# Designing a minibinder against a DinB superfamily protein

Our target is a DinB superfamily protein from the Terrabacteria group.

Target sequence: MKATQLSIDTLDRARERFLETLEEMTLDEANTMPQPLIKSVTWLIWHTSRTIDYQISNLAGLSPVWFDGHKEAFRLDLPDDTEDWKHTPQEAAKVIAPSKEVLINYLNAAITRTHNYLENLPEESLSDIIDTSWTPAVTRQVRIVSTIDDAVMHSGQAVYSKRLVLGH

Starting binder: MEEDVRAFLRFQADQLEKNGVPVNTVEEFRDLSYFLLRLVSPDYVDGEYGRELAEIFREAEGETLEDFIAWLRS

Predicted structure:
């Protein structure tokens, strides 16, 4: 089994967890921050989708899928250069999806981009340096692992956020 | 920022009370609150909101849990 296939399988499990979590909620529940410092399921899916999209699209030399209709579908009241990980609670609260389908469509688009990238990726390229702005410099494999790890982590957080909103 | 952190802690106190969770000290309440935030909101714990949390609990050193929760709700 190739390392890239393990990454695909791992990412798909995170996707399944997000979708199962969202299935169990109404749209209004998904859009609800359960507590002032705890992000909504909507925020977690949106942020994870953007992280996958921006990271993988950059590695692939493509513009993010976000700008291919998904930004317009979300219509967020946030600037284009919003920094997800630096969101104040007030900024995070502005991440509201108009439907569950908008969330699902973007997550699936980001993951499809990732499947295509990983399926065509030569294994020897995993050690390539792709970002020298960090110490140590970031290799392709480090960026891919970081992206998958983030998705898995946030998918678990989404389960917790759901339980807090639903009260069980 | 301080009000956001206090609001979070008030929600925590309300949830523990609602669910009958036995918490007896400020230290136990702090540890449960940090555990939750590190699990589901690590970005806030690692930034300025986490520093505010630390300051609040530092100032609460030696208080009873009852007095601390009364302060949160004041």

Every structure and binding outcome here is a computational prediction, and none comes from an assay.

## Around the target's Leu37 and Pro89

We begin with the binder's Ser41 to Val, and the prediction flags a large loss of affinity. Ser41 sits in a loop and hydrogen-bonds to the backbone of the target's Leu37. With valine, the binder has no reliable placement on the target. Valine lacks a hydroxyl and is branched, so the missing bond or crowding could be responsible.

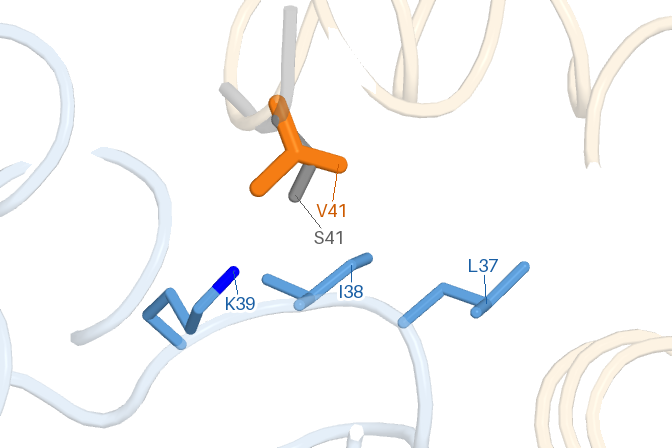
Ser41 to Val beside the target's Leu37, Ile38 and Lys39, with the old side chain gray, the new one orange and target residues blue. Here and below, any dashes link polar atoms that lie close in one sampled model; the description keeps to bonds found in a majority of the models.

Next comes Asp4 to Val, whose predicted binding is far weaker than that of the starting design. From the binder's first helix, Asp4 rests against the target's Pro89 and hydrogen-bonds to its Gln90. The variant finds no dependable pose, perhaps because valine has no polar group to offer the glutamine.

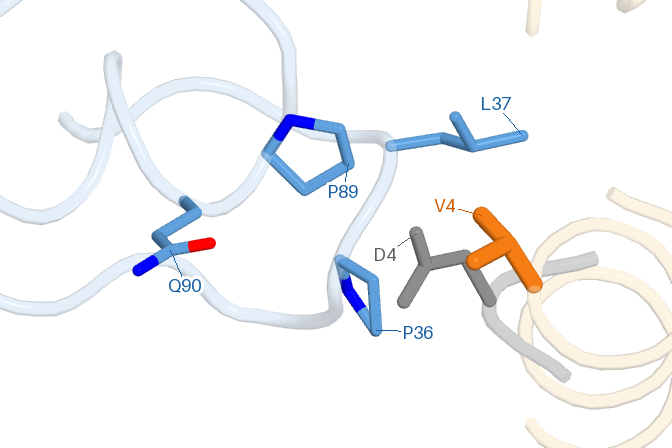
Asp4 to Val near the target's Pro36, Leu37, Pro89 and Gln90.

If we make the replacement Tyr49 to Leu, the complex is expected to form much less readily. Tyr49, on the binder's fourth helix, lies against the target's Leu37 and Pro89, and with leucine the docking becomes uncertain. Leucine is hydrophobic, but it may lack the reach and flat face that let a ring cover both residues.

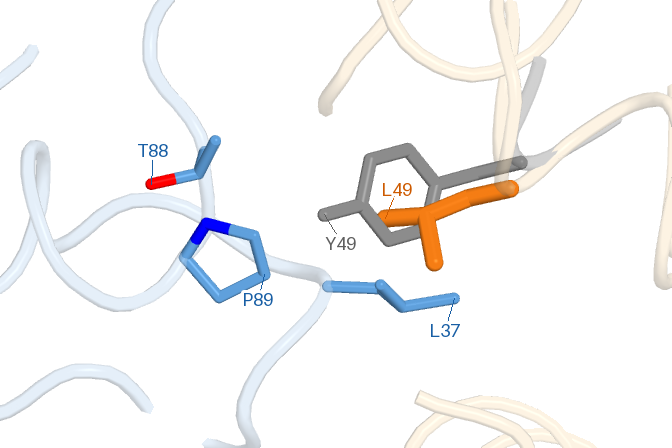
Tyr49 to Leu with the target's Leu37, Thr88 and Pro89.

Now take Leu36 to Trp together with Ser41 to Ile: the forecast is a steep drop in affinity. The binder's Leu36, on helix 2, has no steady target contact at this stage, and the variant has no convincing pose. Isoleucine, like valine, removes the serine's hydroxyl, though we cannot separate that from the effect of a bulky tryptophan.

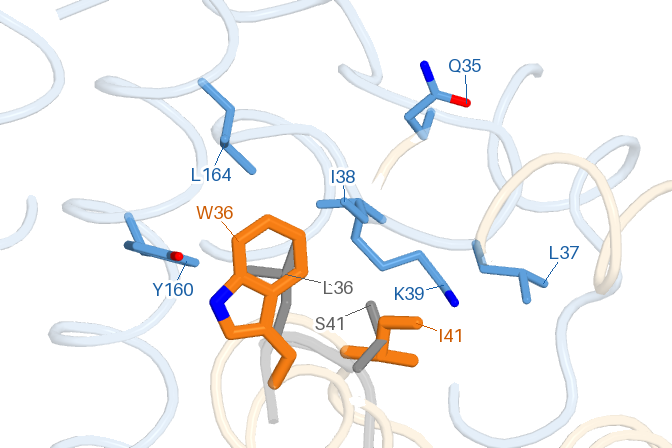
Ser41 to Ile and Leu36 to Trp, with target residues including Leu37, Ile38, Tyr160 and Leu164.

The Tyr49 to Arg variant is modelled as binding more weakly than the starting design. Arginine still lies against the target's Leu37 and Pro89, which suggests that its long side chain supplies reach that leucine lacks. A flexible, charged group is probably a poorer cover for this nonpolar patch than a ring.

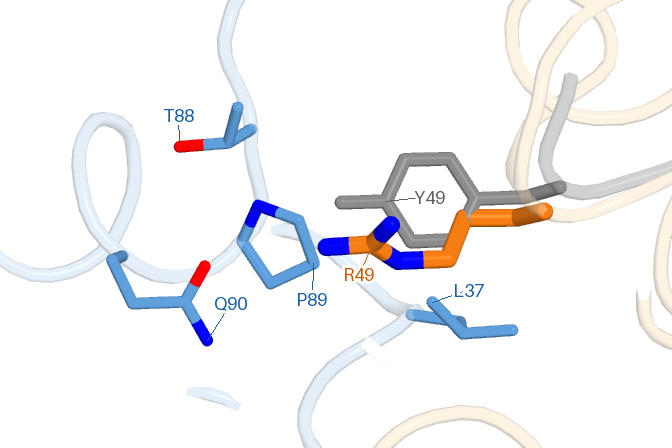
Tyr49 to Arg near the target's Leu37, Pro89 and Gln90.

## The first helix and the target's Lys39

With Ala7 to Thr and Phe11 to Leu, the complex is predicted to form less readily. Both are on the binder's first helix, where Ala7 touches the target's Pro36 and Phe11 leans on its Gln35. The variant cannot be placed with confidence. Threonine suits a helix less well than alanine, and leucine gives up the aromatic face, so either could contribute.

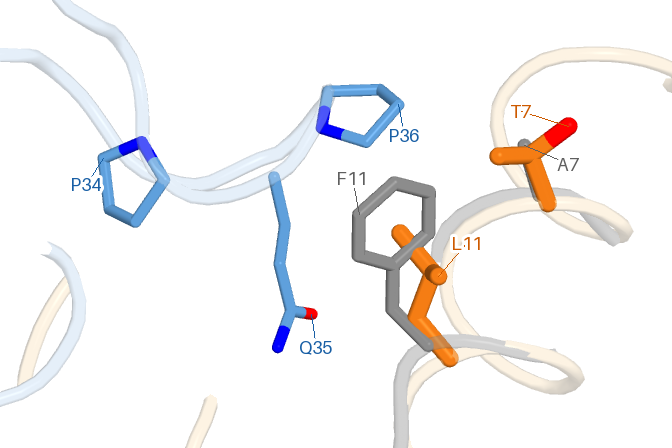
Phe11 to Leu and Ala7 to Thr beside the target's Pro34, Gln35 and Pro36.

For Asp43 to Glu, the prediction points to a gain in affinity. Asp43, on the binder's third helix, only grazes the target's Trp85. Glutamate forms a salt bridge with the target's Lys39, presumably thanks to its extra methylene. The binder's Tyr44 also trades packing against that lysine for a hydrogen bond, while its Ala7 leaves the target's Pro36. We carry Glu43 forward.

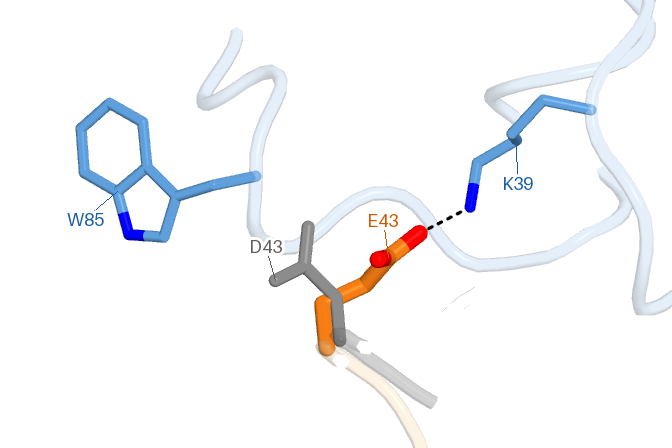
Asp43 to Glu with the target's Lys39 and Trp85.

The next variant combines Asp4 to Gly with Glu43 to Asp, and its computed binding is far below that of the best design so far. Asp4's bond to the target's Gln90 and Glu43's salt bridge are both at stake, and no reliable pose remains. The starting design docks with Asp43, so I suspect the glycine, which has no side chain and can loosen a helix. This round does not isolate it.

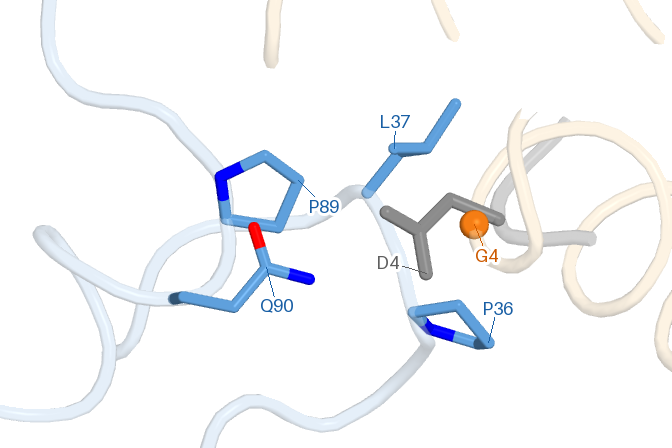
Asp4 to Gly near the target's Pro36, Leu37, Pro89 and Gln90.

If the binder takes Gln12 to Ala, we expect the complex to form less readily. Neither residue at this first-helix position makes steady contact with the target, and the binder's Phe11 even gains packing against the target's Ile38. The contacts do not explain the loss.

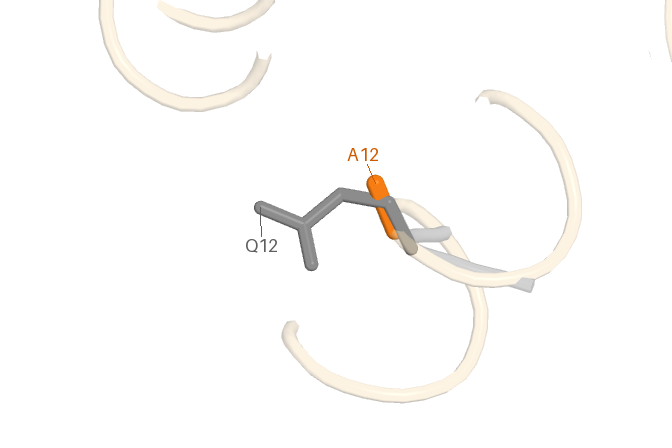
Gln12 to Ala, with no target residue close enough to draw.

## Toward the target's Tyr160 and Gln90

Phe8 to Tyr with Val40 to Leu brings a predicted gain in affinity. On the binder's first helix, Phe8 touches the target's Gln35, Leu37 and Ile38, whereas tyrosine here holds only Leu37. On helix 2, Val40 packs against the target's Ile38 and Tyr160, and leucine keeps these while extending to Gln157. Meanwhile the binder's Asp4 loses touch with the target's Pro36.

The longer leucine may fill its site better, but neither replacement is tested alone. Both join Glu43 in the best design so far.

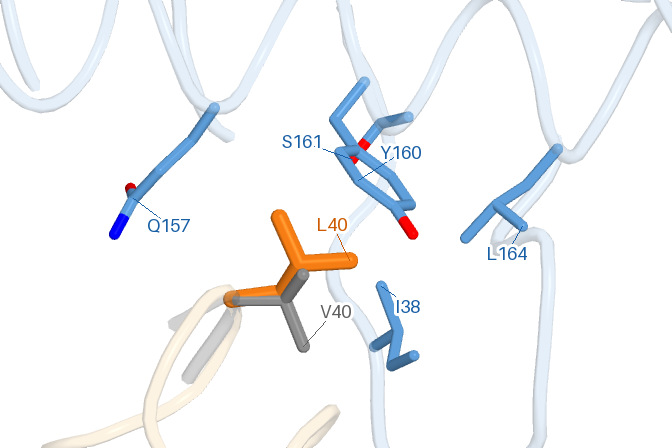
Val40 to Leu among target residues including Ile38, Gln157 and Tyr160.

Now consider Asp4 to Glu, Glu43 to Asp and Trp71 to Lys, which together give stronger modelled binding than the best design so far. Glu4 keeps the hydrogen bond to the target's Gln90 but gives up packing on Pro89. Asp43 loses the salt bridge to the target's Lys39 and only brushes Trp85. Position 71, on the binder's fifth helix, has no steady target contact either way, and the binder's Leu37 eases away from the target's Leu37.

These contacts do not account for the gain, though they show that the salt bridge is dispensable in this combination. All three replacements go forward.

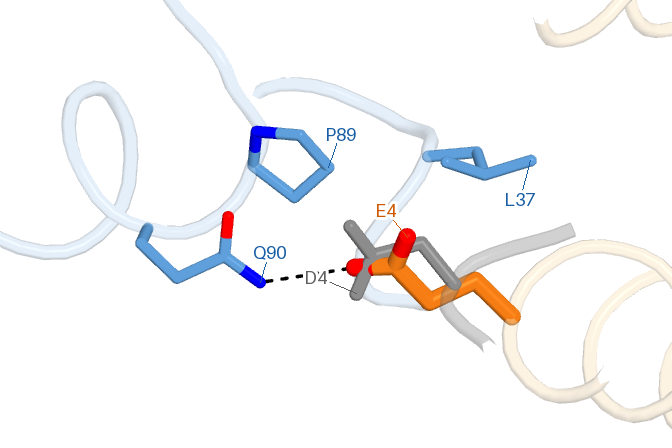
Asp4 to Glu beside the target's Leu37, Pro89 and Gln90.

## The rim and the center of the interface

If we introduce Ala7 to Asp, Ser33 to Ala and Glu61 to Lys, the complex is predicted to form far less readily. The binder's Ala7 just skims the target's Gln35, while its Ser33, on helix 2, and Glu61, in a loop, make no steady contact. The variant has no trustworthy pose. A new charge so near the target could be costly, but changes within the binder might matter as well.

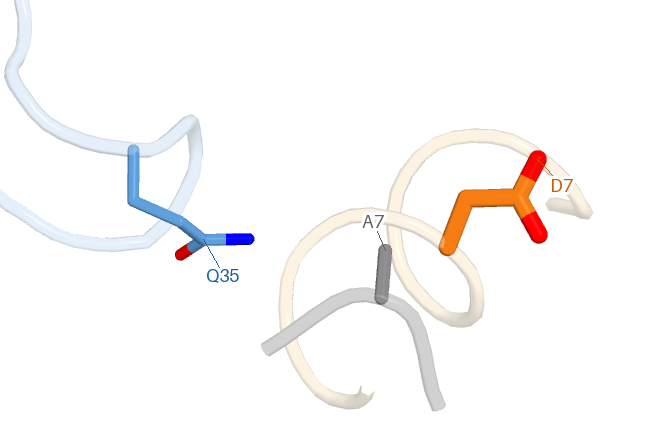
Ala7 to Asp near the target's Gln35, with the variant laid onto the earlier design's pose.

On Glu28 to Thr, the prediction flags a large affinity loss. Neither side chain at this position on the binder's second helix steadily touches the target. Elsewhere, the binder's Ala7, Leu37 and Tyr44 actually gain packing against the target's Pro36, Leu37 and Lys39, respectively. The contacts leave this result unexplained, although a branched threonine might unsettle the helix.

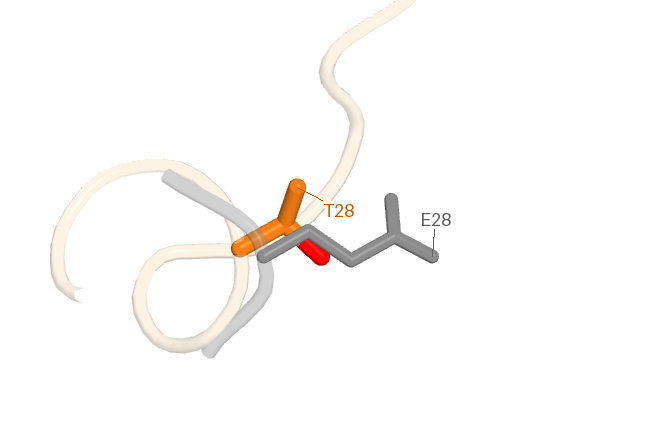
Glu28 to Thr, with no target residue within drawing distance.

Here is a variant with Gln15 to Glu, Ser41 to Asp and Tyr44 to Phe, and its predicted binding is far weaker than that of the best design so far. The binder's Gln15, on helix 1, hardly reaches the target's Leu164. Its Tyr44, on helix 3, packs against the target's Leu37 and Pro89 and hydrogen-bonds to the backbone of His87.

No dependable pose survives. Phenylalanine lacks tyrosine's hydroxyl, and charged aspartate cannot donate a hydrogen bond as Ser41 can. Losing these backbone bonds is a plausible cause, but we cannot divide the blame.

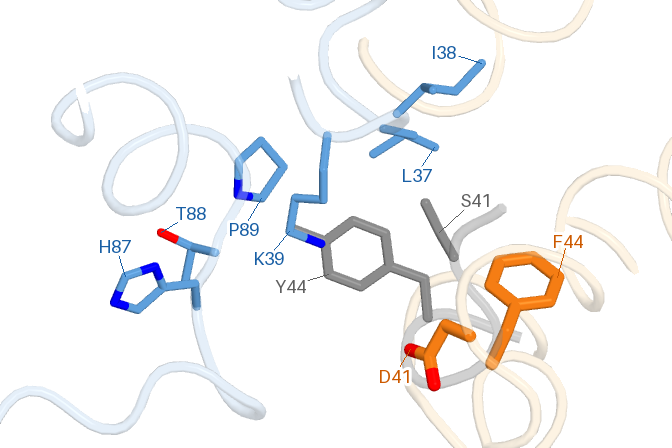
Tyr44 to Phe and Ser41 to Asp near target residues including Leu37, His87 and Pro89, with the variant laid onto the earlier design's pose.

With Glu4 to Trp, Lys18 to Arg and Leu37 to Val in the binder, the complex is expected to form much less readily. Trp4 spreads over the target's Pro36, Pro89 and Gln90 but loses the hydrogen bond to Gln90. Arg18, also on helix 1, loses lysine's faint touch on the target's Gly167. Val37, on helix 2, packs against the target's Leu37, which the old leucine only grazes.

The binder's Ala7, Tyr8 and Phe11 also pick up the target's Pro36, while its Tyr49 comes off the target's Leu37. The added packing may not repay what is lost, though no replacement is isolated.

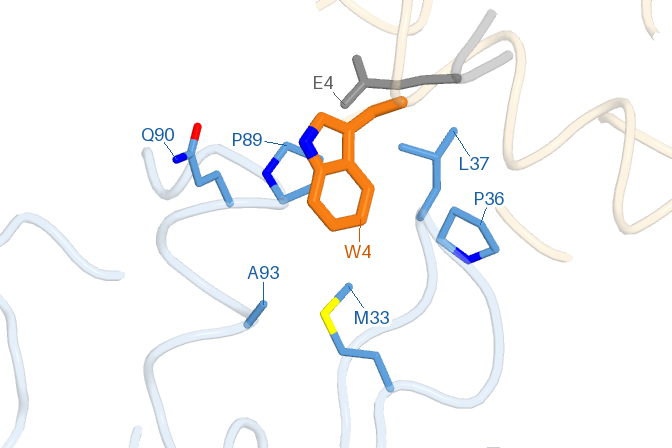
Glu4 to Trp among target residues including Pro36, Pro89 and Gln90.

## What this target asks of a binder

The best design overall comes from round eleven. It differs from the start by Asp4 to Glu, Phe8 to Tyr, Val40 to Leu and Trp71 to Lys, with position 43 back at aspartate. Its predicted binding is far stronger than the starting design's, and its interface is modelled with confidence.

Final binder: MEEEVRAYLRFQADQLEKNGVPVNTVEEFRDLSYFLLRLLSPDYVDGEYGRELAEIFREAEGETLEDFIAKLRS

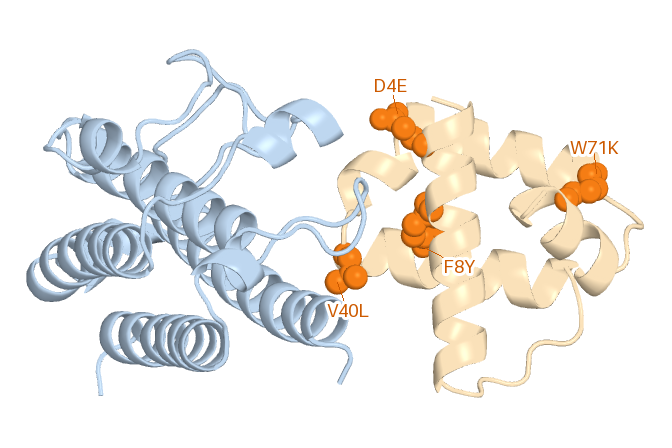
The whole final complex, with the target pale blue, the binder pale orange and the side chains that differ from the start as orange spheres.

The predictions favor aromatic side chains around the target's Leu37. The binder's Tyr44 and Tyr49 cover that leucine and Pro89, its Tyr8 meets the target's Gln35 and Leu37, and its Phe11 meets Gln35, Ile38 and Leu164. They also favor a nonpolar surface against the target's Tyr160, supplied by the binder's Leu36, Leu39 and Leu40, with Leu40 reaching Ile38 and Gln157 too.

Hydrogen bonds complete the favored arrangement. An acidic side chain at binder position 4 engages the target's Gln90, and the backbone of the binder's Leu39 engages the target's Gln157. The hydroxyls of the binder's Ser41 and Tyr44 meet the target's backbone at Leu37 and His87. Glutamate at binder position 43 can add a salt bridge, but appears optional.

The predictions argue against replacing Ser41 with a branched hydrophobic residue, removing the acid at position 4, or swapping Tyr49 for leucine or arginine. Replacements at positions 7 and 44 also fare poorly, though only in combination with others. Finally, they favor keeping the binder's Gln12 and Glu28, even though neither steadily touches the target.